A nanobody series against a Pedobacter response regulatory domain

A protein surface that mixes carboxylates with exposed hydrophobic side chains is awkward to bind. Covering the greasy parts pays, but it also strips water from the charged groups beside them, and that cost has to be recovered. This was the problem posed by a helix and its neighboring strand on the target, a response regulatory domain-containing protein from Pedobacter.

The target sequence was: MGKKICLLEDDEGIREIIEMILTDEQYEVYGFSNIKDFMAFKDKGKQDLYLLDVRLPDGNGLLVCDDLKNDEATKKIPIMMMSAHAGLNEMKRNCKAEDFIAKPFDIFDLLKKVDYHLTNPH

The starting nanobody was: EVQLVESGGGLVQPGGSLRLSCAASGFTISSDDMSWVRQAPGKGLEWIGRIETDGTTRYNPSLKSLVTISRDNSKNTLYLQMNSLRAEDTATYYCARYPEGGTGGSNGTNIWGQGTTVTVSS

A model of the two together, with the target as the first chain:
């Protein structure tokens, strides 16, 4: 049983690709397409890593990141933010996430960053 | 043993059409959602679409007018029909069994084919 990764990404194709890639690496992936379903997830505190998109149909992923960092159950769990290139500068200035990845992303870069944060928690 | 074997790739001229096949063994292809993805040389994976167990198809919006996914349950084979091919459609094409990830579920083993290469060149 591998590490547990929670994915919040509304684009069906991107979500499916990330789930397939991470599952192939033996990670357990819990994917959500909107903030409402993510917030209803009972096992948020049991995750080893969050992958969060900034733009979601029902809100801003940066606010989700803030909520996770302010919750005792989740604040120590590393967060990687995913953003279109245009939003990356604002994200870097205003976000407490451990890492960032621009979309479209390189598969090897995604896997390298995920592995790094799962083996080198801060 | 569960296997997926893609075939039908090759060299095709711009504007041409091609049908790729994905032969499944070790499981019944209609029992799982099945996907096509592709990877152009030096690029990341791109989701093409999915056929669900009930026969519903879903496509990447940027490719929807160019591709059709189907299956033949009697041959346990998944198909990808591609039309009006362009040089940018040059890629290795993979079929995959879509993982049962998501809300509250554990993932099944991700199954990928070996890929079949399509080259669109004049």
């Amino acid at each position: 049983m591998g590490k547990k990764i929670c994915l919040l990404e509304d684009d069906e194709g991107i979500r499916e690709i990330i789930e397939m890639i991470l599952t192939d690496e033996q990670y357990e992936v819990y994917g959500f397409s909107n903030i409402k379903d993510f917030m209803a997830f009972k096992d948020k505190g049991k995750q080893d890593l969050y992958l969060l998109d900034v733009r979601l149909p029902d809100g801003n992923g940066l606010l989700v990141c803030d909520d996770l960092k302010n919750d005792e159950a989740t604040k120590k769990i590393p967060i990687m933010m995913m953003s279109a290139h245009a939003g990356l500068n604002e994200m870097k200035r205003n976000c407490k996430a451990e890492d960032f990845i621009a979309k479209p992303f390189d598969i090897f870069d995604l896997l390298k960053k995920v592995d790094y944060h799962l083996t080198n928690p801060h | 043993e569960v296997q997926l074997v893609e075939s039908g790739g090759g060299l095709v001229q711009p504007g041409g059409s091609l049908r790729l096949s994905c032969a499944a063994s070790g499981f019944t292809i209609s029992s799982d959602d099945m996907s096509w993805v592709r990877q152009a040389p030096g690029k990341g994976l791109e989701w093409i679409g999915r056929i669900e167990t009930d026969g519903t198809t879903r496509y990447n919006p940027s490719l929807k007018s160019l591709v059709t996914i189907s299956r033949d349950n009697s041959k346990n084979t998944l198909y990808l029909q591609m039309n009006s091919l362009r040089a940018e459609d040059t890629a290795t094409y993979y079929c995959a069994r879509y993982p049962e990830g998501g809300t509250g579920g554990s993932n099944g083993t991700n199954i990928w084919g070996q890929g079949t290469t399509v080259t669109v060149s004049s």

All structures and binding changes here were computed from a prediction of each variant's interface, and none was measured. Residues are numbered sequentially along each chain, without an antibody numbering scheme. Every mutation was in the binder, and each mutant was compared with its parent, the best design up to that point.

The first mutant, R50Y/N110D, changed CDR2 and CDR3 together. The starting design could not be placed reliably on the target, so none of its residues had assignable partners. Following these mutations, the binder was predicted to bind less tightly, and it still had no dependable orientation. The pair made it more negative, which may have been unwelcome near an acidic surface.

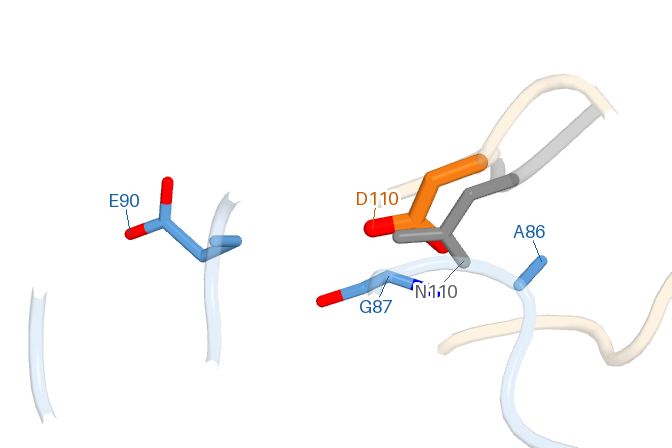
N110D is shown near target A86, G87 and E90, with the old binder laid onto the new pose, the old side chain gray, the new one orange and target residues blue. Only one of the repeated predictions is pictured each time, with dashes for its possible hydrogen bonds; some don't hold up in repeat predictions, and the text doesn't count them.

R58L replaced another CDR2 arginine with a branched hydrocarbon. It weakened predicted binding. The placement remained uncertain, so no particular contact could be blamed.

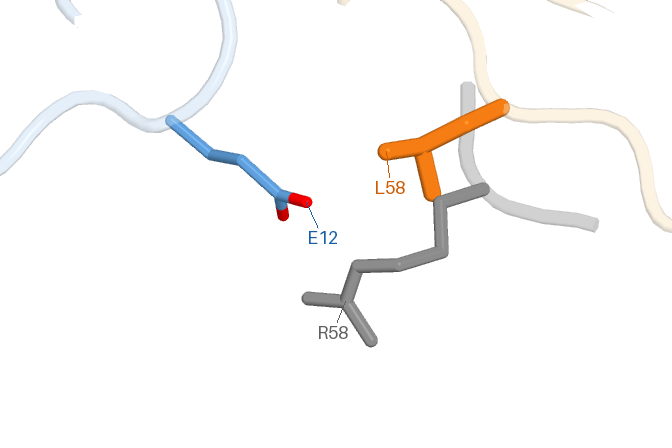
R58L is shown with target E12.

R58S put a small hydroxyl side chain at the same position. Here the computed verdict was unfavorable, again without a settled complex. Since a greasy and a polar replacement both lost ground, the arginine itself was probably useful.

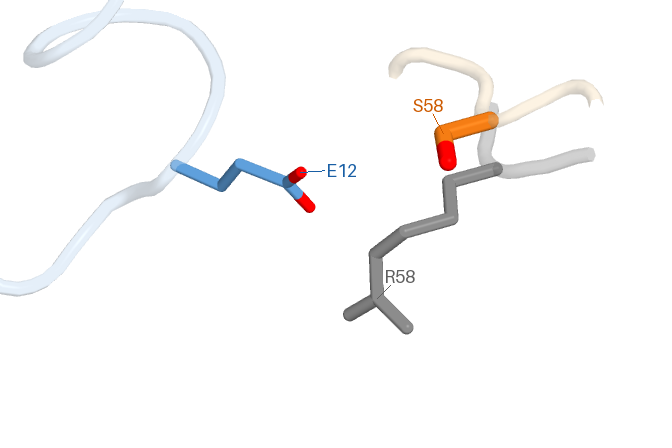
R58S is shown beside target E12.

S35H/R58E enlarged a CDR1 serine and reversed the charge at position 58. With these changes the binder was expected to hold the target less tightly. No reliable geometry emerged, and although the result fitted the other replacements of R58, the histidine could also have contributed.

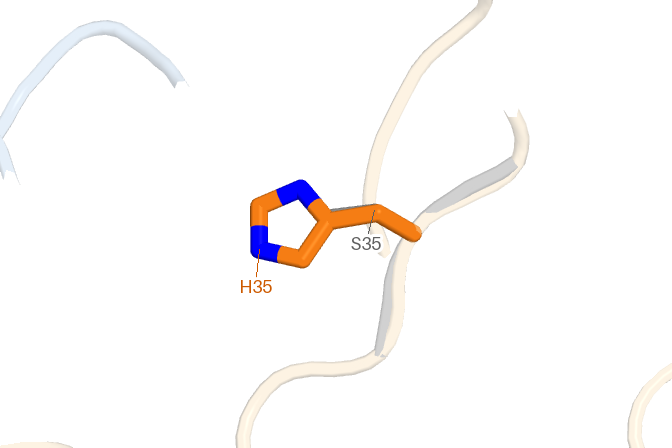
S35H is shown with the old binder laid onto the new pose and no target residue close enough to draw.

S35R/R50E added a positive charge in CDR1 while reversing one in CDR2. The pair weakened modelled binding and left the orientation unresolved. An arginine at 35 evidently did not make up for an acid at 50, and may have been a liability of its own.

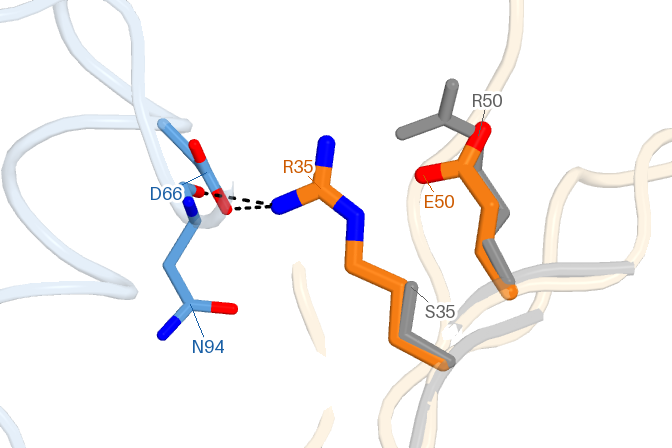
S35R/R50E is shown near target D66 and N94, with the old binder superposed on the new pose.

R50I/N110P made position 50 aliphatic and put a proline late in CDR3. The predicted effect on binding was unfavorable. Proline removes a backbone hydrogen-bond donor as well as the asparagine's amide, but without a credible complex I could not tell whether that mattered.

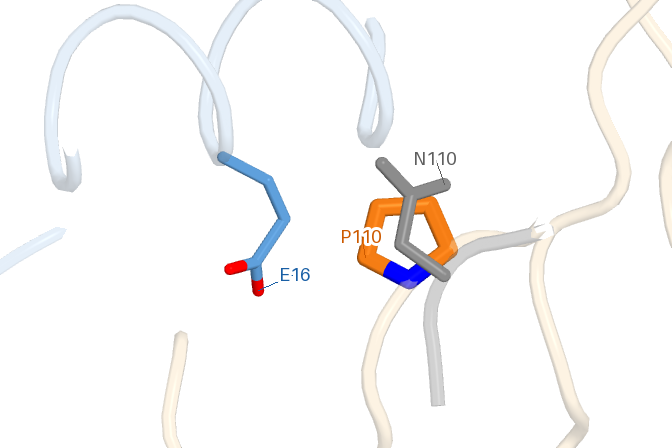
N110P is shown near target E16, with the old binder laid onto the new pose.

G101L gave a CDR3 glycine a bulky side chain. After this mutation, the nanobody was predicted to bind more weakly. Leucine may have restricted a turn that glycine allowed, though the structure was too uncertain to say.

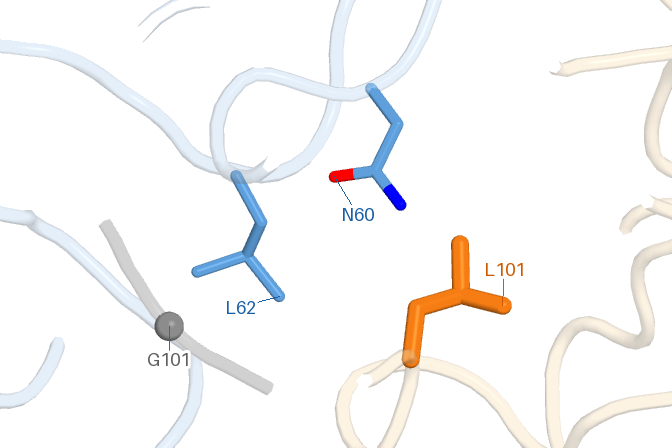
G101L is shown near target N60 and L62, with the old binder overlaid on the new pose.

R50W/T103Y introduced aromatic rings into CDR2 and CDR3. It reduced computed binding, and the nanobody still found no definite seat. Extra aromatic surface, at least in this combination, was not enough.

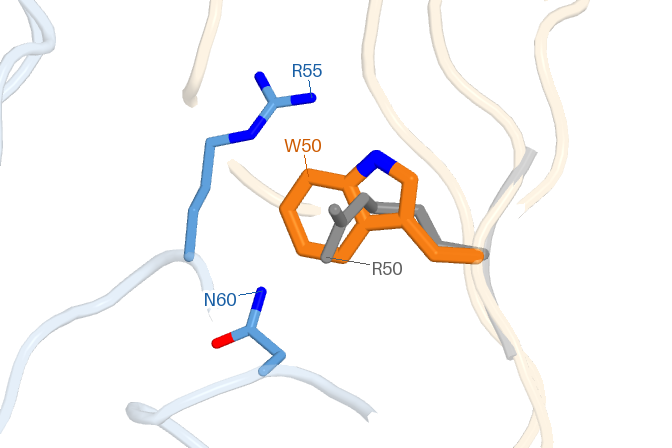
R50W is shown near target R55 and N60, with the old binder laid onto the new pose.

R50T/A96R removed an arginine from CDR2 and added one at the base of CDR3. For this pair the modelled verdict was unfavorable, with no trustworthy contacts to explain it. Net charge was unchanged, which suggested that total charge alone did not decide the outcome.

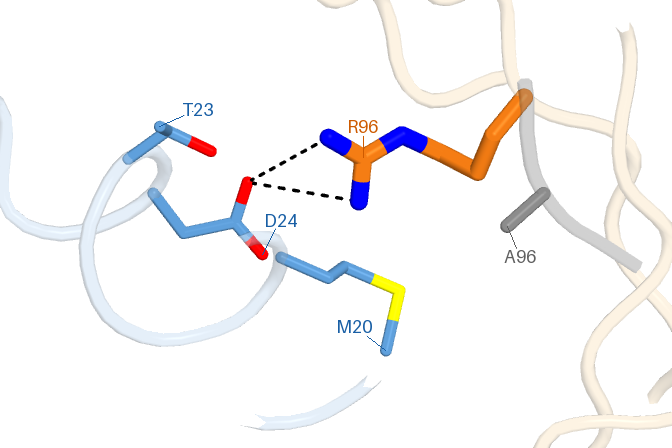
A96R is shown with target M20, T23 and D24.

G105R, still on the unplaced starting design, put an arginine in the middle of CDR3. Following G105R, the binder was predicted to bind more tightly, and this mutant became the parent. The complex now had a defined arrangement, in which R105 formed a salt bridge with target E28 and lay against target Y30. Alternate residues of a strand point the same way, so one long cationic side chain could reach both the carboxylate and the ring. That probably gave a flexible loop an anchor.

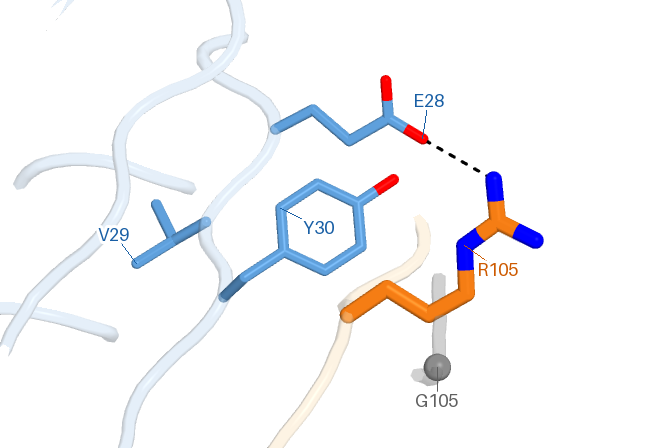
G105R is shown with target E28, V29 and Y30.

Y98R/G104S changed two CDR3 residues. In the parent, Y98 rested on target M20, while G104 only grazed target V29, Y30 and G31. The pair strengthened predicted binding and was carried forward. R98 lay against E16 on the target helix, and S104 had no persistent partner. A cation beside that acidic helix is the tempting explanation, but neither mutation was tested alone, and serine could have altered the loop's shape.

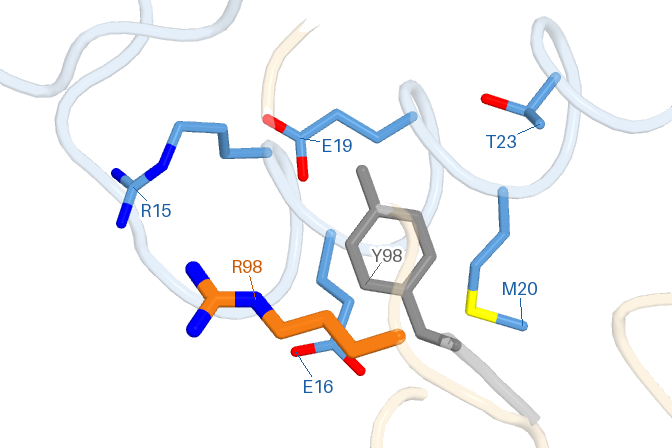
Y98R is shown with target R15, E16, E19, M20 and T23.

S104W replaced that unengaged serine with an indole. The computed verdict was neutral, and the parent stayed. W104 spread across target E16, E19, M20 and T23, hydrogen-bonded to E19, and paired its backbone with that of target V29. Elsewhere, binder I111 came against target D24, while binder R98 lost its contact with target E16. The tryptophan seemed to have traded one set of interactions for another, so a busier interface brought no clear benefit.

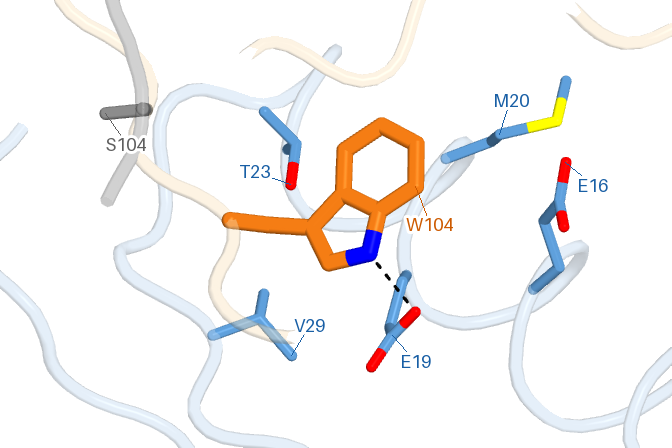
S104W is shown with target E16, E19, M20, T23 and V29, with the old binder laid onto the new pose.

S35G/T109S trimmed side chains in CDR1 and CDR3. S35 had hydrogen-bonded to target E16, whereas T109 had no stable contact. With both trimmed, the binder was expected to bind less tightly, and the mutant was set aside. G35 no longer engaged the target, and S109 merely brushed target D24. Taking a hydroxyl away from a carboxylate at the interface was a plausible cost, although the two mutations were not separated.

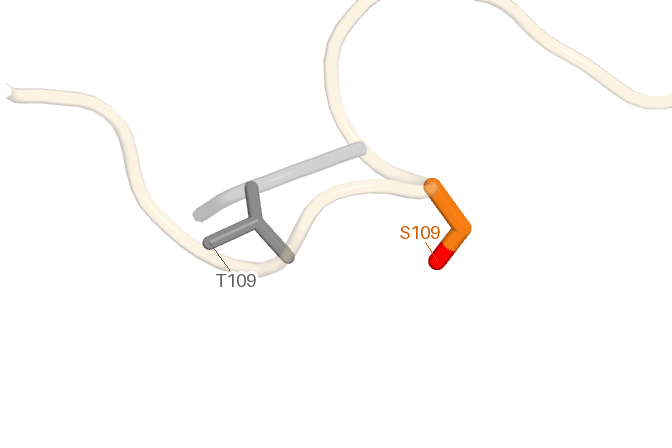
T109S is shown with the old binder superposed on the new pose and no target residue within drawing distance.

E100P changed a CDR3 glutamate that had no regular contact with the target. It greatly strengthened predicted binding and gave the next parent. P100 had no regular contact either, and the differences appeared elsewhere. Binder T109 gained a hydrogen bond to target Q26, and binder N110 bonded to target T23 and, through its backbone, to target D24. Binder R50 ceased to pack against target E12. Proline may have held the loop in a shape that presented its far end to the target, and removing a negative charge may also have eased repulsion. This one substitution could not distinguish those effects.

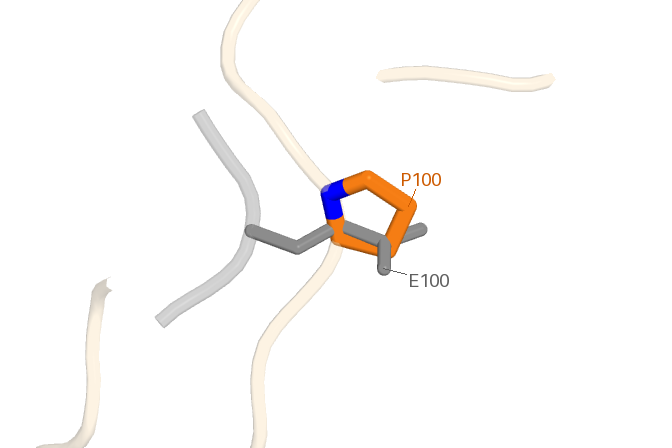
E100P is shown with the old binder laid onto the new pose and no target residue near enough to draw.

S104Y/N107S altered the stretch of CDR3 beside the target strand. In this parent, S104 shared a backbone hydrogen bond with target G31 and touched target F32, while N107 leaned on target E28. The predicted verdict was favorable, and both mutations were kept. Y104 preserved the backbone bond and the F32 contact while extending to target D37, and S107 stayed against E28. The ring may have added packing without disturbing the strand pairing, in contrast to the tryptophan that lay on the helix in an earlier parent. The smaller residue at 107 could have helped too.

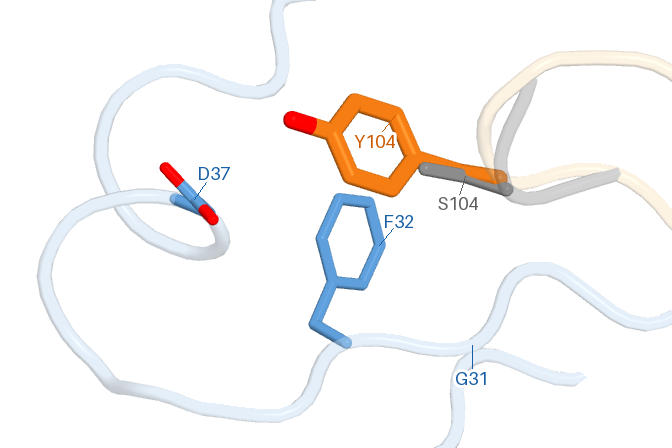
S104Y is shown with target G31, F32 and D37.

R50F returned to CDR2, where the arginine now formed salt bridges with target E12 and E16. Following R50F, the binder was predicted to bind far less tightly, and the parent was retained. The mutant could no longer be placed with any certainty. Those glutamates sit a helical turn apart, and a phenyl ring offers them neither charge nor hydrogen bonds. Their loss of a partner was the likely cause, consistent with the earlier double mutants carrying tyrosine, glutamate, isoleucine, tryptophan or threonine at 50.

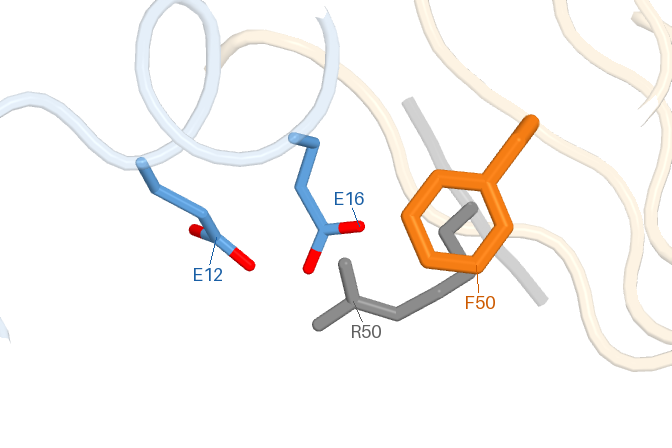
R50F is shown with target E12 and E16.

N110M replaced a CDR3 asparagine that nestled against target M20 and D24. It had hydrogen-bonded to target T23, D24 and the backbone of M20, and its own backbone also bonded to D24. The mutation sharply weakened modelled binding and was not kept. M110 still lay against M20 and D24, but the hydrogen bonds were gone. Farther away, binder R58 lost its salt bridge to target E12, and binder Y104 lost its backbone bond to target G31 and its contact with target D37. The amide had probably helped to hold the whole interface in register.

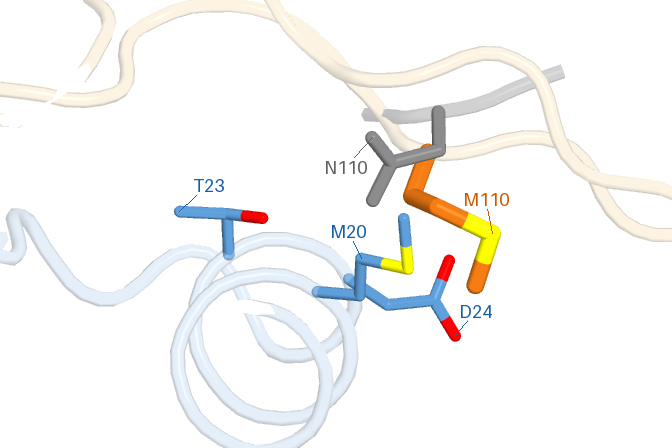
N110M is shown with target M20, T23 and D24.

N110R exchanged the same asparagine, with its bonds to target M20, T23 and D24, for a long cation. The computed verdict was strongly unfavorable, and the parent stood. R110 made only glancing contact with D24. Binder V37 gained packing against target M20, but binder R98 lost it, and the hydrogen bonds from the binder's G108 backbone to target T23 and from its T109 to target Q26 disappeared. Despite the nearby carboxylate, arginine was probably too long for a place that suited a short amide.

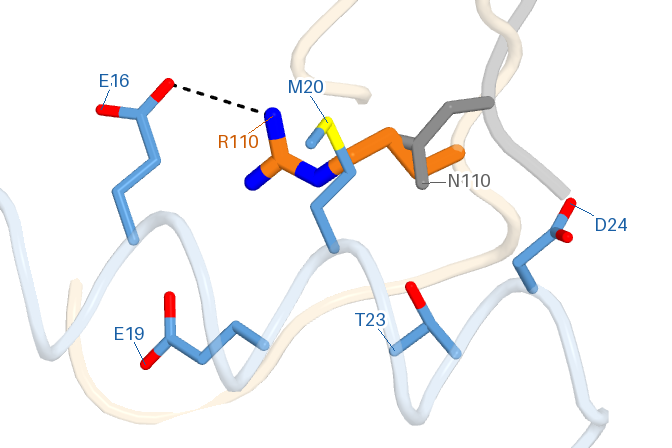
N110R is shown with target E16, E19, M20, T23 and D24.

The best design overall was the S104Y/N107S mutant, which differed from the start by Y98R/E100P/G104Y/G105R/N107S, all in CDR3. It was predicted to bind far better than the starting nanobody, through a confidently modelled interface.

Its sequence was: EVQLVESGGGLVQPGGSLRLSCAASGFTISSDDMSWVRQAPGKGLEWIGRIETDGTTRYNPSLKSLVTISRDNSKNTLYLQMNSLRAEDTATYYCARRPPGGTYRSSGTNIWGQGTTVTVSS

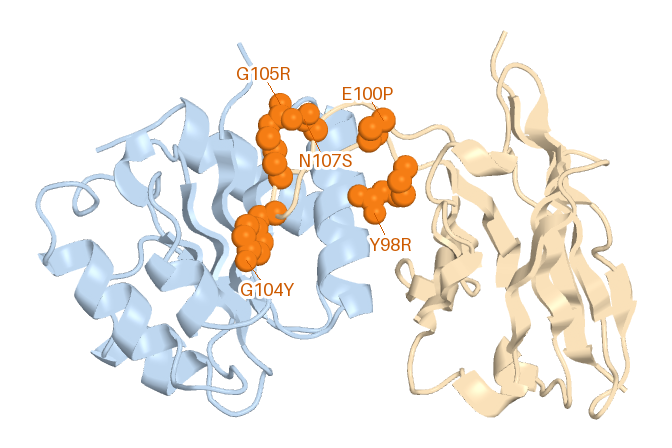
The whole final complex is shown with the target pale blue, the binder pale orange and the side chains that differ from the start as orange spheres.

Against this target, the predictions favored a binder that met the acidic residues with well-placed arginines. In the best design, binder R50 paired with target E12 and E16, R58 with target E12, R98 with target E16 and E19, and R105 with target E28, while binder S35 and W47 hydrogen-bonded to target E16. Single mutations supported the arginines at 50, 58 and 105 most directly. The binder's framework residues V37, L45, W47 and W112 covered the hydrophobic patch of target I17, M20, I21 and I107, although none of them was varied.

In CDR3, the predictions favored proline at 100 and a short, neutral amide at 110, bonded to the end of the target helix with help from binder G108 and T109. They also favored a loop whose backbone at 104 and 106 paired with target G31 and V29, with tyrosine at 104 and serine at 107 supported only as a pair. They argued against giving up the CDR2 arginines, against long side chains at 110 even when the charge looked complementary, and more tentatively against replacing S35. Bulk that added contacts while displacing an existing one offered no predicted gain.